# Fitting a nanobody to a RelE/ParE family toxin

The surface this nanobody covers is a stretch of β-sheet where hydrophobic side chains lie beside glutamates, bordered by loops and helices. It belongs to a bacterial RelE/ParE family toxin from a type II toxin-antitoxin system.

Target sequence: MTLQVFQSPLFERQKKHLHPKEIGILDDVIRRLSDDPQIGQEKKGDLASVCVYKFKVKTRLLLLAYEFNESELLLISIESHQHFYRDLKRYIKA

Starting nanobody: QVQLVESGGGLVQVGGSLRLSCVVSGSIYSIFRMGWYRQAPGKRREMVADIKSDGSTIYAGSVKGRFTISRDNAKKTSYLQMNNVKPEDTGVYYCRLLDDGYYWGQGTQVTVSS

Predicted starting complex, target first:
Amino acid sequence: MTLQVFQSPLFERQKKHLHPKEIGILDDVIRRLSDDPQIGQEKKGDLASVCVYKFKVKTRLLLLAYEFNESELLLISIESHQHFYRDLKRYIKA
Amino acid sequence: QVQLVESGGGLVQVGGSLRLSCVVSGSIYSIFRMGWYRQAPGKRREMVADIKSDGSTIYAGSVKGRFTISRDNAKKTSYLQMNNVKPEDTGVYYCRLLDDGYYWGQGTQVTVSS
Repeated sequence: MTLQVFQSPLFERQKKHLHPKEIGILDDVIRRLSDDPQIGQEKKGDLASVCVYKFKVKTRLLLLAYEFNESELLLISIESHQHFYRDLKRYIKA
Repeated sequence: QVQLVESGGGLVQVGGSLRLSCVVSGSIYSIFRMGWYRQAPGKRREMVADIKSDGSTIYAGSVKGRFTISRDNAKKTSYLQMNNVKPEDTGVYYCRLLDDGYYWGQGTQVTVSS
């Protein structure tokens, strides 16, 4: 069953900074996740509700953070591996 | 910066009721989604309820009909009304805010006793 996709404002802002080729591959990834959201890696600790799907575009490694439930795929953020965990952890309580 | 503060947790008897509150403080321009998640010892943090900017709601199957999420945008507050609580509702309840950022509260303990 294909999940309905929702994009957070954070994800929308970050997507605008991606190169068109990266957006094309990201759209393919989102389609796959909407059909099978369990192919990403479930996180633990402070990020326990978050799943991450890692993919490479040329030389760049991108991480897509998302959550899902019975009906929805919620896209949280998209950015490079180097910045991903730093930025996401900044918003989690100390 | 943005902070989320949960309150209302505590001890509640099986079949009883409890109301959790989450107040958002700091500079924030919009609230895309607010939600409540919970984590029991040894389990993953799971979504309990979520409320969107248009007022529509989502509930975990295990709490449908017993829990109600609501929000007061003027007070920047989300509420979780927990009715007919069960032992399996025991855990730490976390408020989550998603907008142009991704924020969690510190959590509030709910313990259901017989």

None of these binders has been made or assayed; structures and outcomes alike are predictions. Each candidate carries script-chosen changes to the template, meaning the best design so far. Residues are numbered sequentially along each chain, not by an antibody scheme.

## 1. R33S and Y103L

With R33S in CDR1 and Y103L in CDR3, the candidate is far inferior by the score. In the template, binder Arg33 forms a salt bridge with target Glu72 and touches Leu74, while binder Tyr103 rests against target Tyr91. The candidate has no reliable pose; losing the charge is a plausible cause, but it is not isolated.

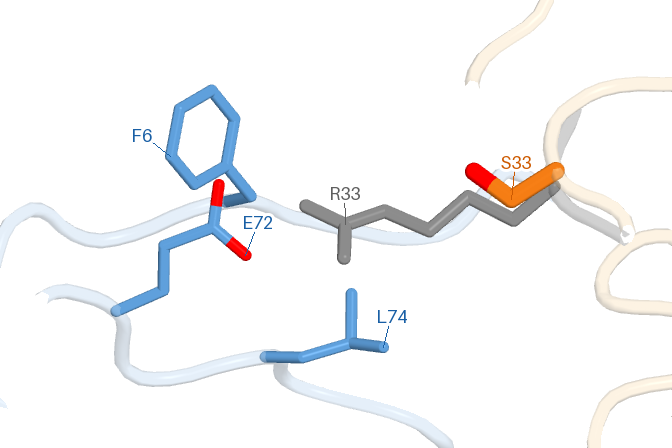
R33S overlaid on the template's pose, with the old side chain gray, the new one orange, and target Phe6, Glu72 and Leu74 blue. Dashes in these pictures mark polar contacts in a single prediction; the text follows the consensus of the predictions, so the two can differ.

## 2. R33K, R96Y and L98E

Combining R33K with the CDR3 changes R96Y and L98E gives a far inferior score and no dependable placement. Lysine keeps the charge facing target Glu72, but tyrosine cannot reproduce binder Arg96's salt bridge to target Glu67. Glutamate also brings charge where binder Leu98 meets the target's hydrophobic Leu74 and Ile76. Any of the three could contribute.

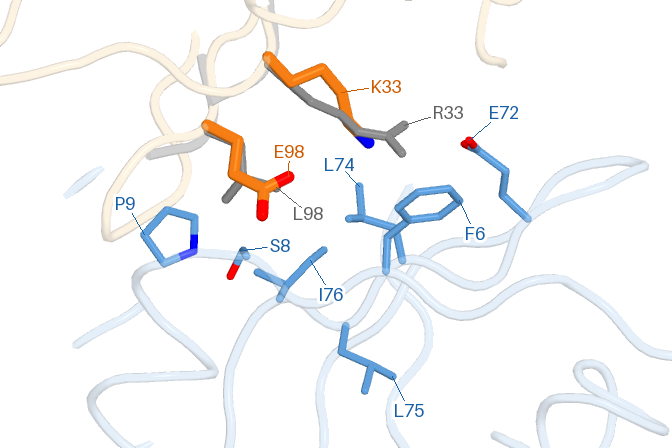
L98E and R33K overlaid on the template's pose, near target Glu72, Leu74 and Ile76.

## 3. I58D and D99G

The candidate carrying I58D in CDR2 and D99G in CDR3 is far inferior by the score. Binder Ile58 lies against target Glu72, so an aspartate there might be repelled. Binder Asp99 bonds to target Leu10 through backbone atoms, which glycine retains. With the pose uncertain, repulsion remains a guess.

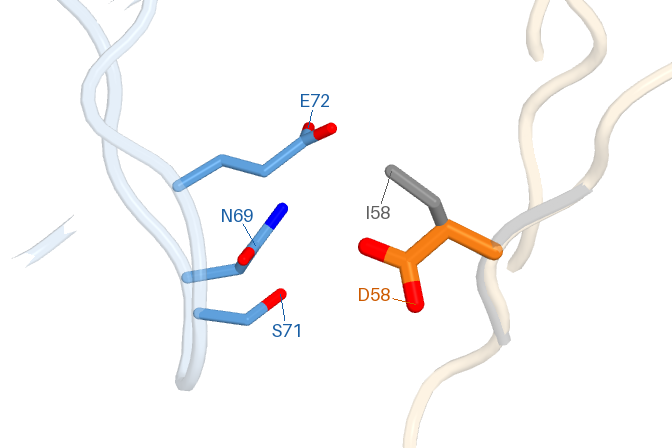
I58D overlaid on the template's pose, beside target Asn69, Ser71 and Glu72.

## 4. F32L and R96T

F32L in CDR1, together with R96T, proves far inferior by the score. Leucine replaces a ring covering target Gln7, Ser8 and Pro9, and threonine removes the charge paired with target Glu67. No convincing complex emerges. Both candidates lacking binder Arg96 fare badly, which suggests that its salt bridge matters.

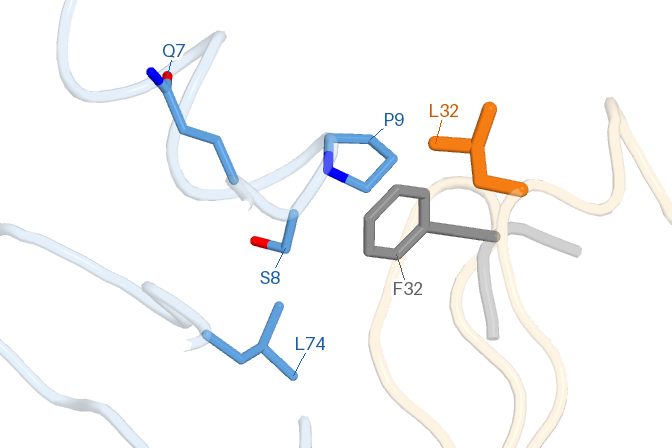
F32L beside target Gln7, Ser8, Pro9 and Leu74.

## 5. D99G and Y102I

Pairing D99G with Y102I in CDR3 makes a candidate superior by the score. Binder Tyr102 hydrogen-bonds to target Ser49 and Glu67 and contacts Val50, Ile76 and Leu88. Isoleucine instead nestles against target Ile76, Tyr91 and Ile92, and its backbone bonds to those of Tyr91 and Lys93. Binder Gly99 gives up the bond to target Leu10.

The new backbone pairing may outweigh the lost bonds, though neither change can be credited alone. Both enter the template.

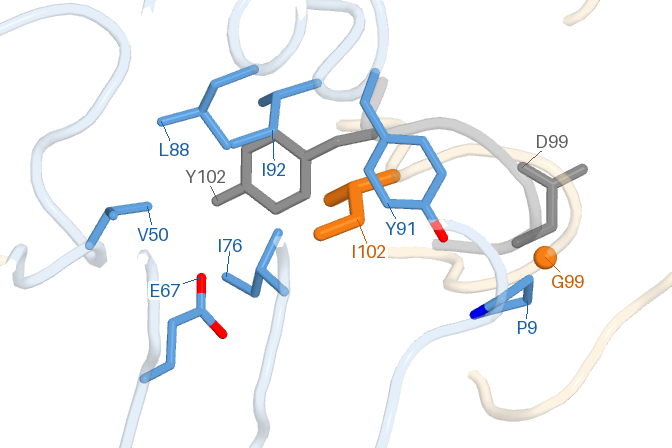
Y102I and D99G with target Pro9, Glu67, Ile76, Tyr91 and Ile92.

## 6. F32Y, G99D and I102Y

F32Y with the reversions G99D and I102Y is about level by the score, so the template stays. The pose shifts, the original contacts of binder Asp99 and Tyr102 return, and binder Tyr32 covers target Gln7, Ser8 and Pro9. This is simply the starting design plus F32Y, so matching the improved template suggests that Tyr32 helps.

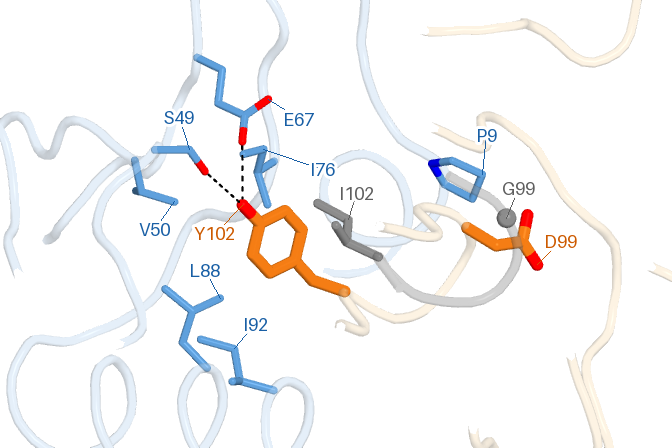
I102Y and G99D with target Pro9, Ser49, Glu67 and Ile76.

## 7. D100S

On its own, D100S in CDR3 is far inferior by the score. Binder Asp100 only grazes target Tyr91 in the template, yet the serine variant cannot be placed reliably. The contacts do not explain this; an effect on loop shape or charge is possible.

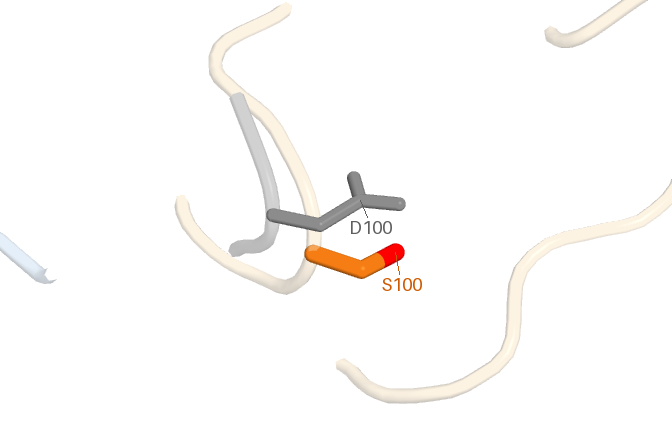
D100S overlaid on the template's pose, with no target residue near enough to draw.

## 8. K52H and I102W

K52H in CDR2 plus I102W yields a far inferior score. Histidine, mostly neutral, is a poor substitute in binder Lys52's salt bridge to target Glu72, and tryptophan may crowd target Ile76, Tyr91 and Ile92. Either could account for the unresolved pose.

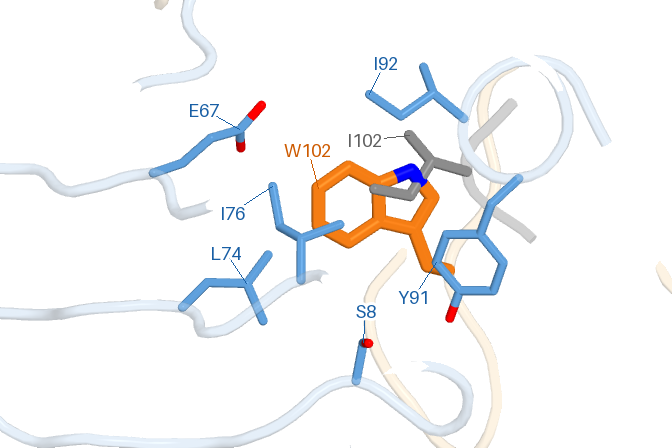
I102W among target Glu67, Ile76, Tyr91 and Ile92.

## 9. K52R, L98M and Y103M

Together, K52R, L98M and Y103M are far inferior by the score. The replaced residues meet target Glu72, Leu74 and Lys93, respectively. Charge and hydrophobicity are broadly preserved, yet no trustworthy pose results, so side-chain shape probably matters at one or more of these sites.

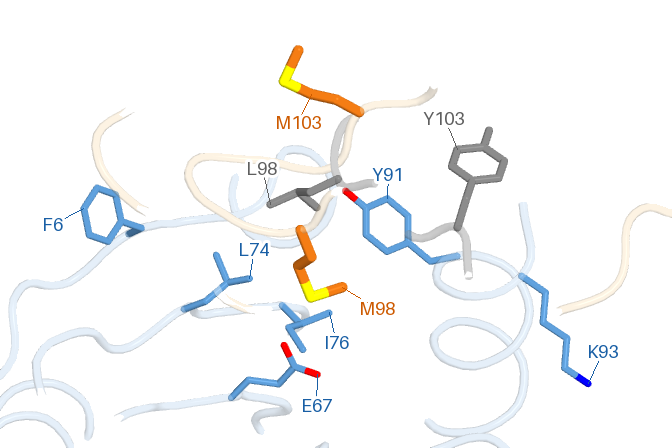
L98M and Y103M with target Leu74, Ile76, Tyr91 and Lys93.

## 10. I58V

The single CDR2 change I58V is superior by the score and is carried forward. Valine sits against target Glu72 just as isoleucine does, remaining uncharged and β-branched with one carbon fewer. The contacts offer no clear reason for the gain.

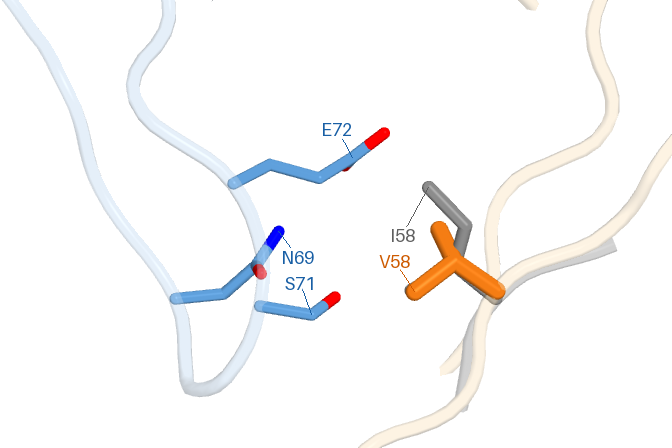
I58V beside target Asn69, Ser71 and Glu72.

## 11. G101Y

G101Y in CDR3 leaves the score essentially unchanged and is not adopted. Where glycine scarcely reaches target Tyr91, tyrosine lies against both Tyr91 and Lys93. Binder Phe32 and Leu98 also pick up target Gln7 and Ser8, respectively. Extra contact evidently need not improve a prediction.

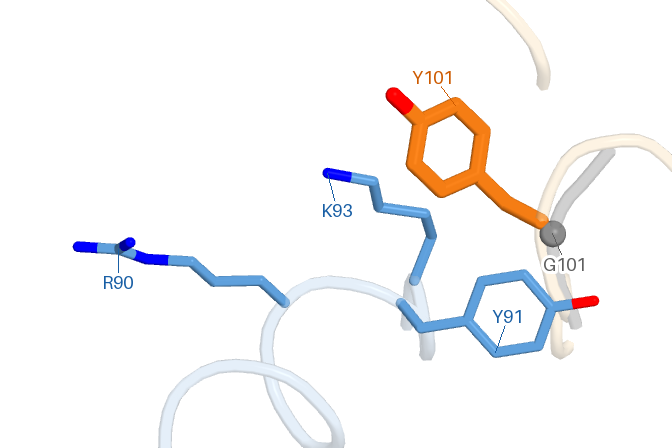
G101Y beside target Arg90, Tyr91 and Lys93.

## 12. F32Y

Taken alone, F32Y is superior by the score and joins the template. Binder Phe32 by now only brushes target Gln7, whereas tyrosine settles against Pro9. Aromatic rings sit well on proline, so that contact may explain the gain, which agrees with candidate 6.

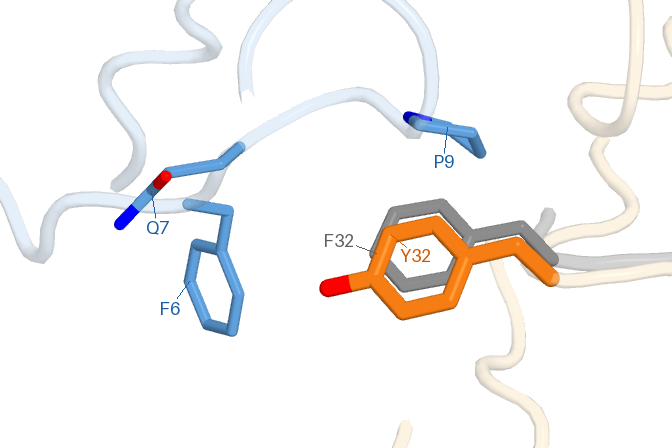
F32Y near target Phe6, Gln7 and Pro9.

## 13. Y32R, Y59L and I102L

The candidate with Y32R, Y59L and I102L, one change in each CDR, is far inferior by the score. Arginine brings charge to the contact with target Pro9, and Leu102 alters the binder's branching against target Tyr91 and Ile92. Binder Tyr59 has only a glancing contact with target Glu70 to lose. The pose is uncertain and the causes cannot be separated.

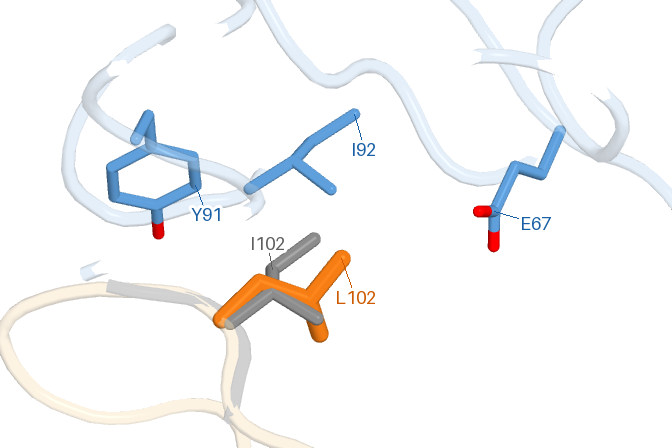
I102L overlaid on the template's pose, near target Glu67, Tyr91 and Ile92.

## 14. M34L, T57L and G101Y

M34L in CDR1, T57L in CDR2 and G101Y give a superior score, and all three are kept. Binder Tyr101 again meets target Tyr91 and Lys93, while positions 34 and 57 make no persistent target contact before or after. Elsewhere, binder Tyr32 gains a hydrogen bond to the target's Gln7 backbone, and binder Leu98 leaves target Leu74.

Since G101Y alone is neutral on an earlier template, the leucines may help indirectly, or Tyr101 may suit this background better.

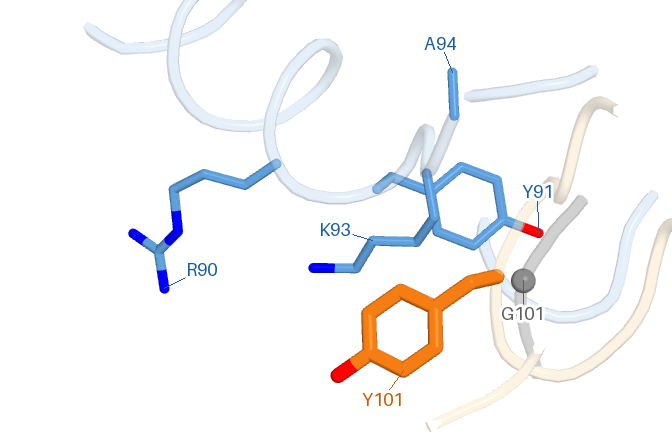
G101Y with target Arg90, Tyr91, Lys93 and Ala94.

## 15. I102Y

The reversion I102Y is inferior by the score, so isoleucine stays. Tyrosine keeps the backbone pairing with target Tyr91 and Lys93 and adds hydrogen bonds to Ser49 and Glu67, but binder Gly99 loses its bond to target Tyr91. Perhaps the larger ring disturbs the loop, or its new bonds fail to repay the cost of shedding water.

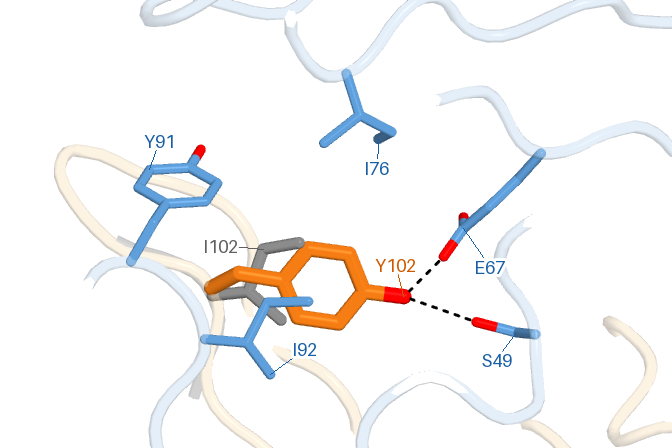
I102Y among target Ser49, Glu67, Ile76, Tyr91 and Ile92.

## 16. Y103A

Y103A in CDR3 comes out far inferior by the score. Binder Tyr103 lies along target Lys93, whereas alanine merely skims Ile92. A backbone bond between binder framework Arg45 and target Ala48 also disappears, suggesting that the ring helps seat the nanobody beyond its own contact.

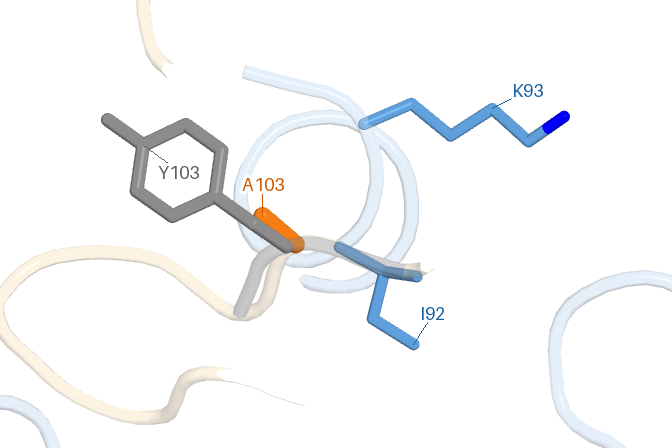
Y103A beside target Ile92 and Lys93.

## 17. Y32L

With Y32L in CDR1, the candidate is superior by the score and becomes the template. Leucine keeps the contact with target Pro9 but gives up both packing and hydrogen bonding at Gln7, while binder Leu98 regains target Leu74. Nonpolar contact seems sufficient here, without a ring. That points toward R96T as the problem in candidate 4, although the background differs.

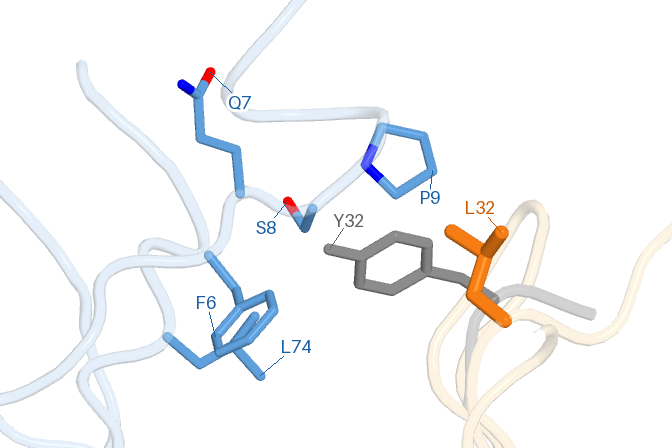
Y32L with target Gln7, Ser8, Pro9 and Leu74.

## What the target asks of a binder

Candidate 17 is the best overall, far superior to the start by the score, with a confidently predicted interface. Relative to the start, it carries F32L, M34L, T57L, I58V, D99G, G101Y and Y102I.

Final sequence: QVQLVESGGGLVQVGGSLRLSCVVSGSIYSILRLGWYRQAPGKRREMVADIKSDGSLVYAGSVKGRFTISRDNAKKTSYLQMNNVKPEDTGVYYCRLLGDYIYWGQGTQVTVSS

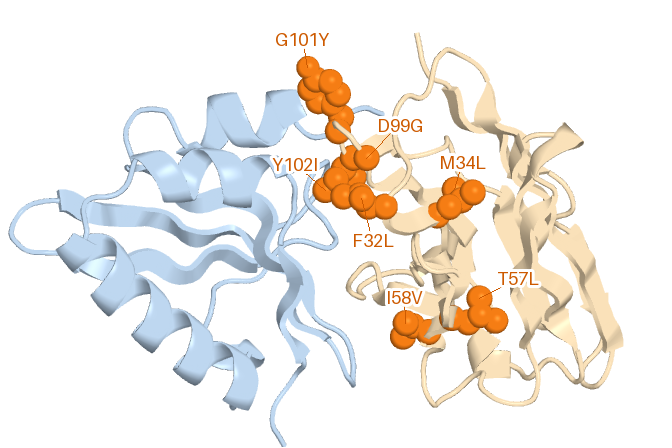
The final complex, with the target pale blue, the binder pale orange and side chains that differ from the start as orange spheres.

The predictions favor a binder backbone running along the target's C-terminal residues, with binder Gly99, Ile102 and Trp104 hydrogen-bonding to target Tyr91 or Lys93. Position 102 does best with isoleucine against target Ile76, Tyr91 and Ile92, and position 103 with tyrosine against target Lys93.

They also favor positive charge opposite the sheet's glutamates: binder Arg33 and Lys52 at target Glu72, and binder Arg96 at target Glu67, where binder Tyr37 adds a hydrogen bond. Modest aliphatic side chains complete the fit, with binder Leu32 on target Pro9, Val58 on Glu72 and Leu98 on Leu74.

The predictions argue against serine at binder position 100, alanine at 103 and a return to tyrosine at 102. Replacing those basic residues, or placing acids at 58 or 98, also looks unfavorable, though that evidence comes only from combined changes.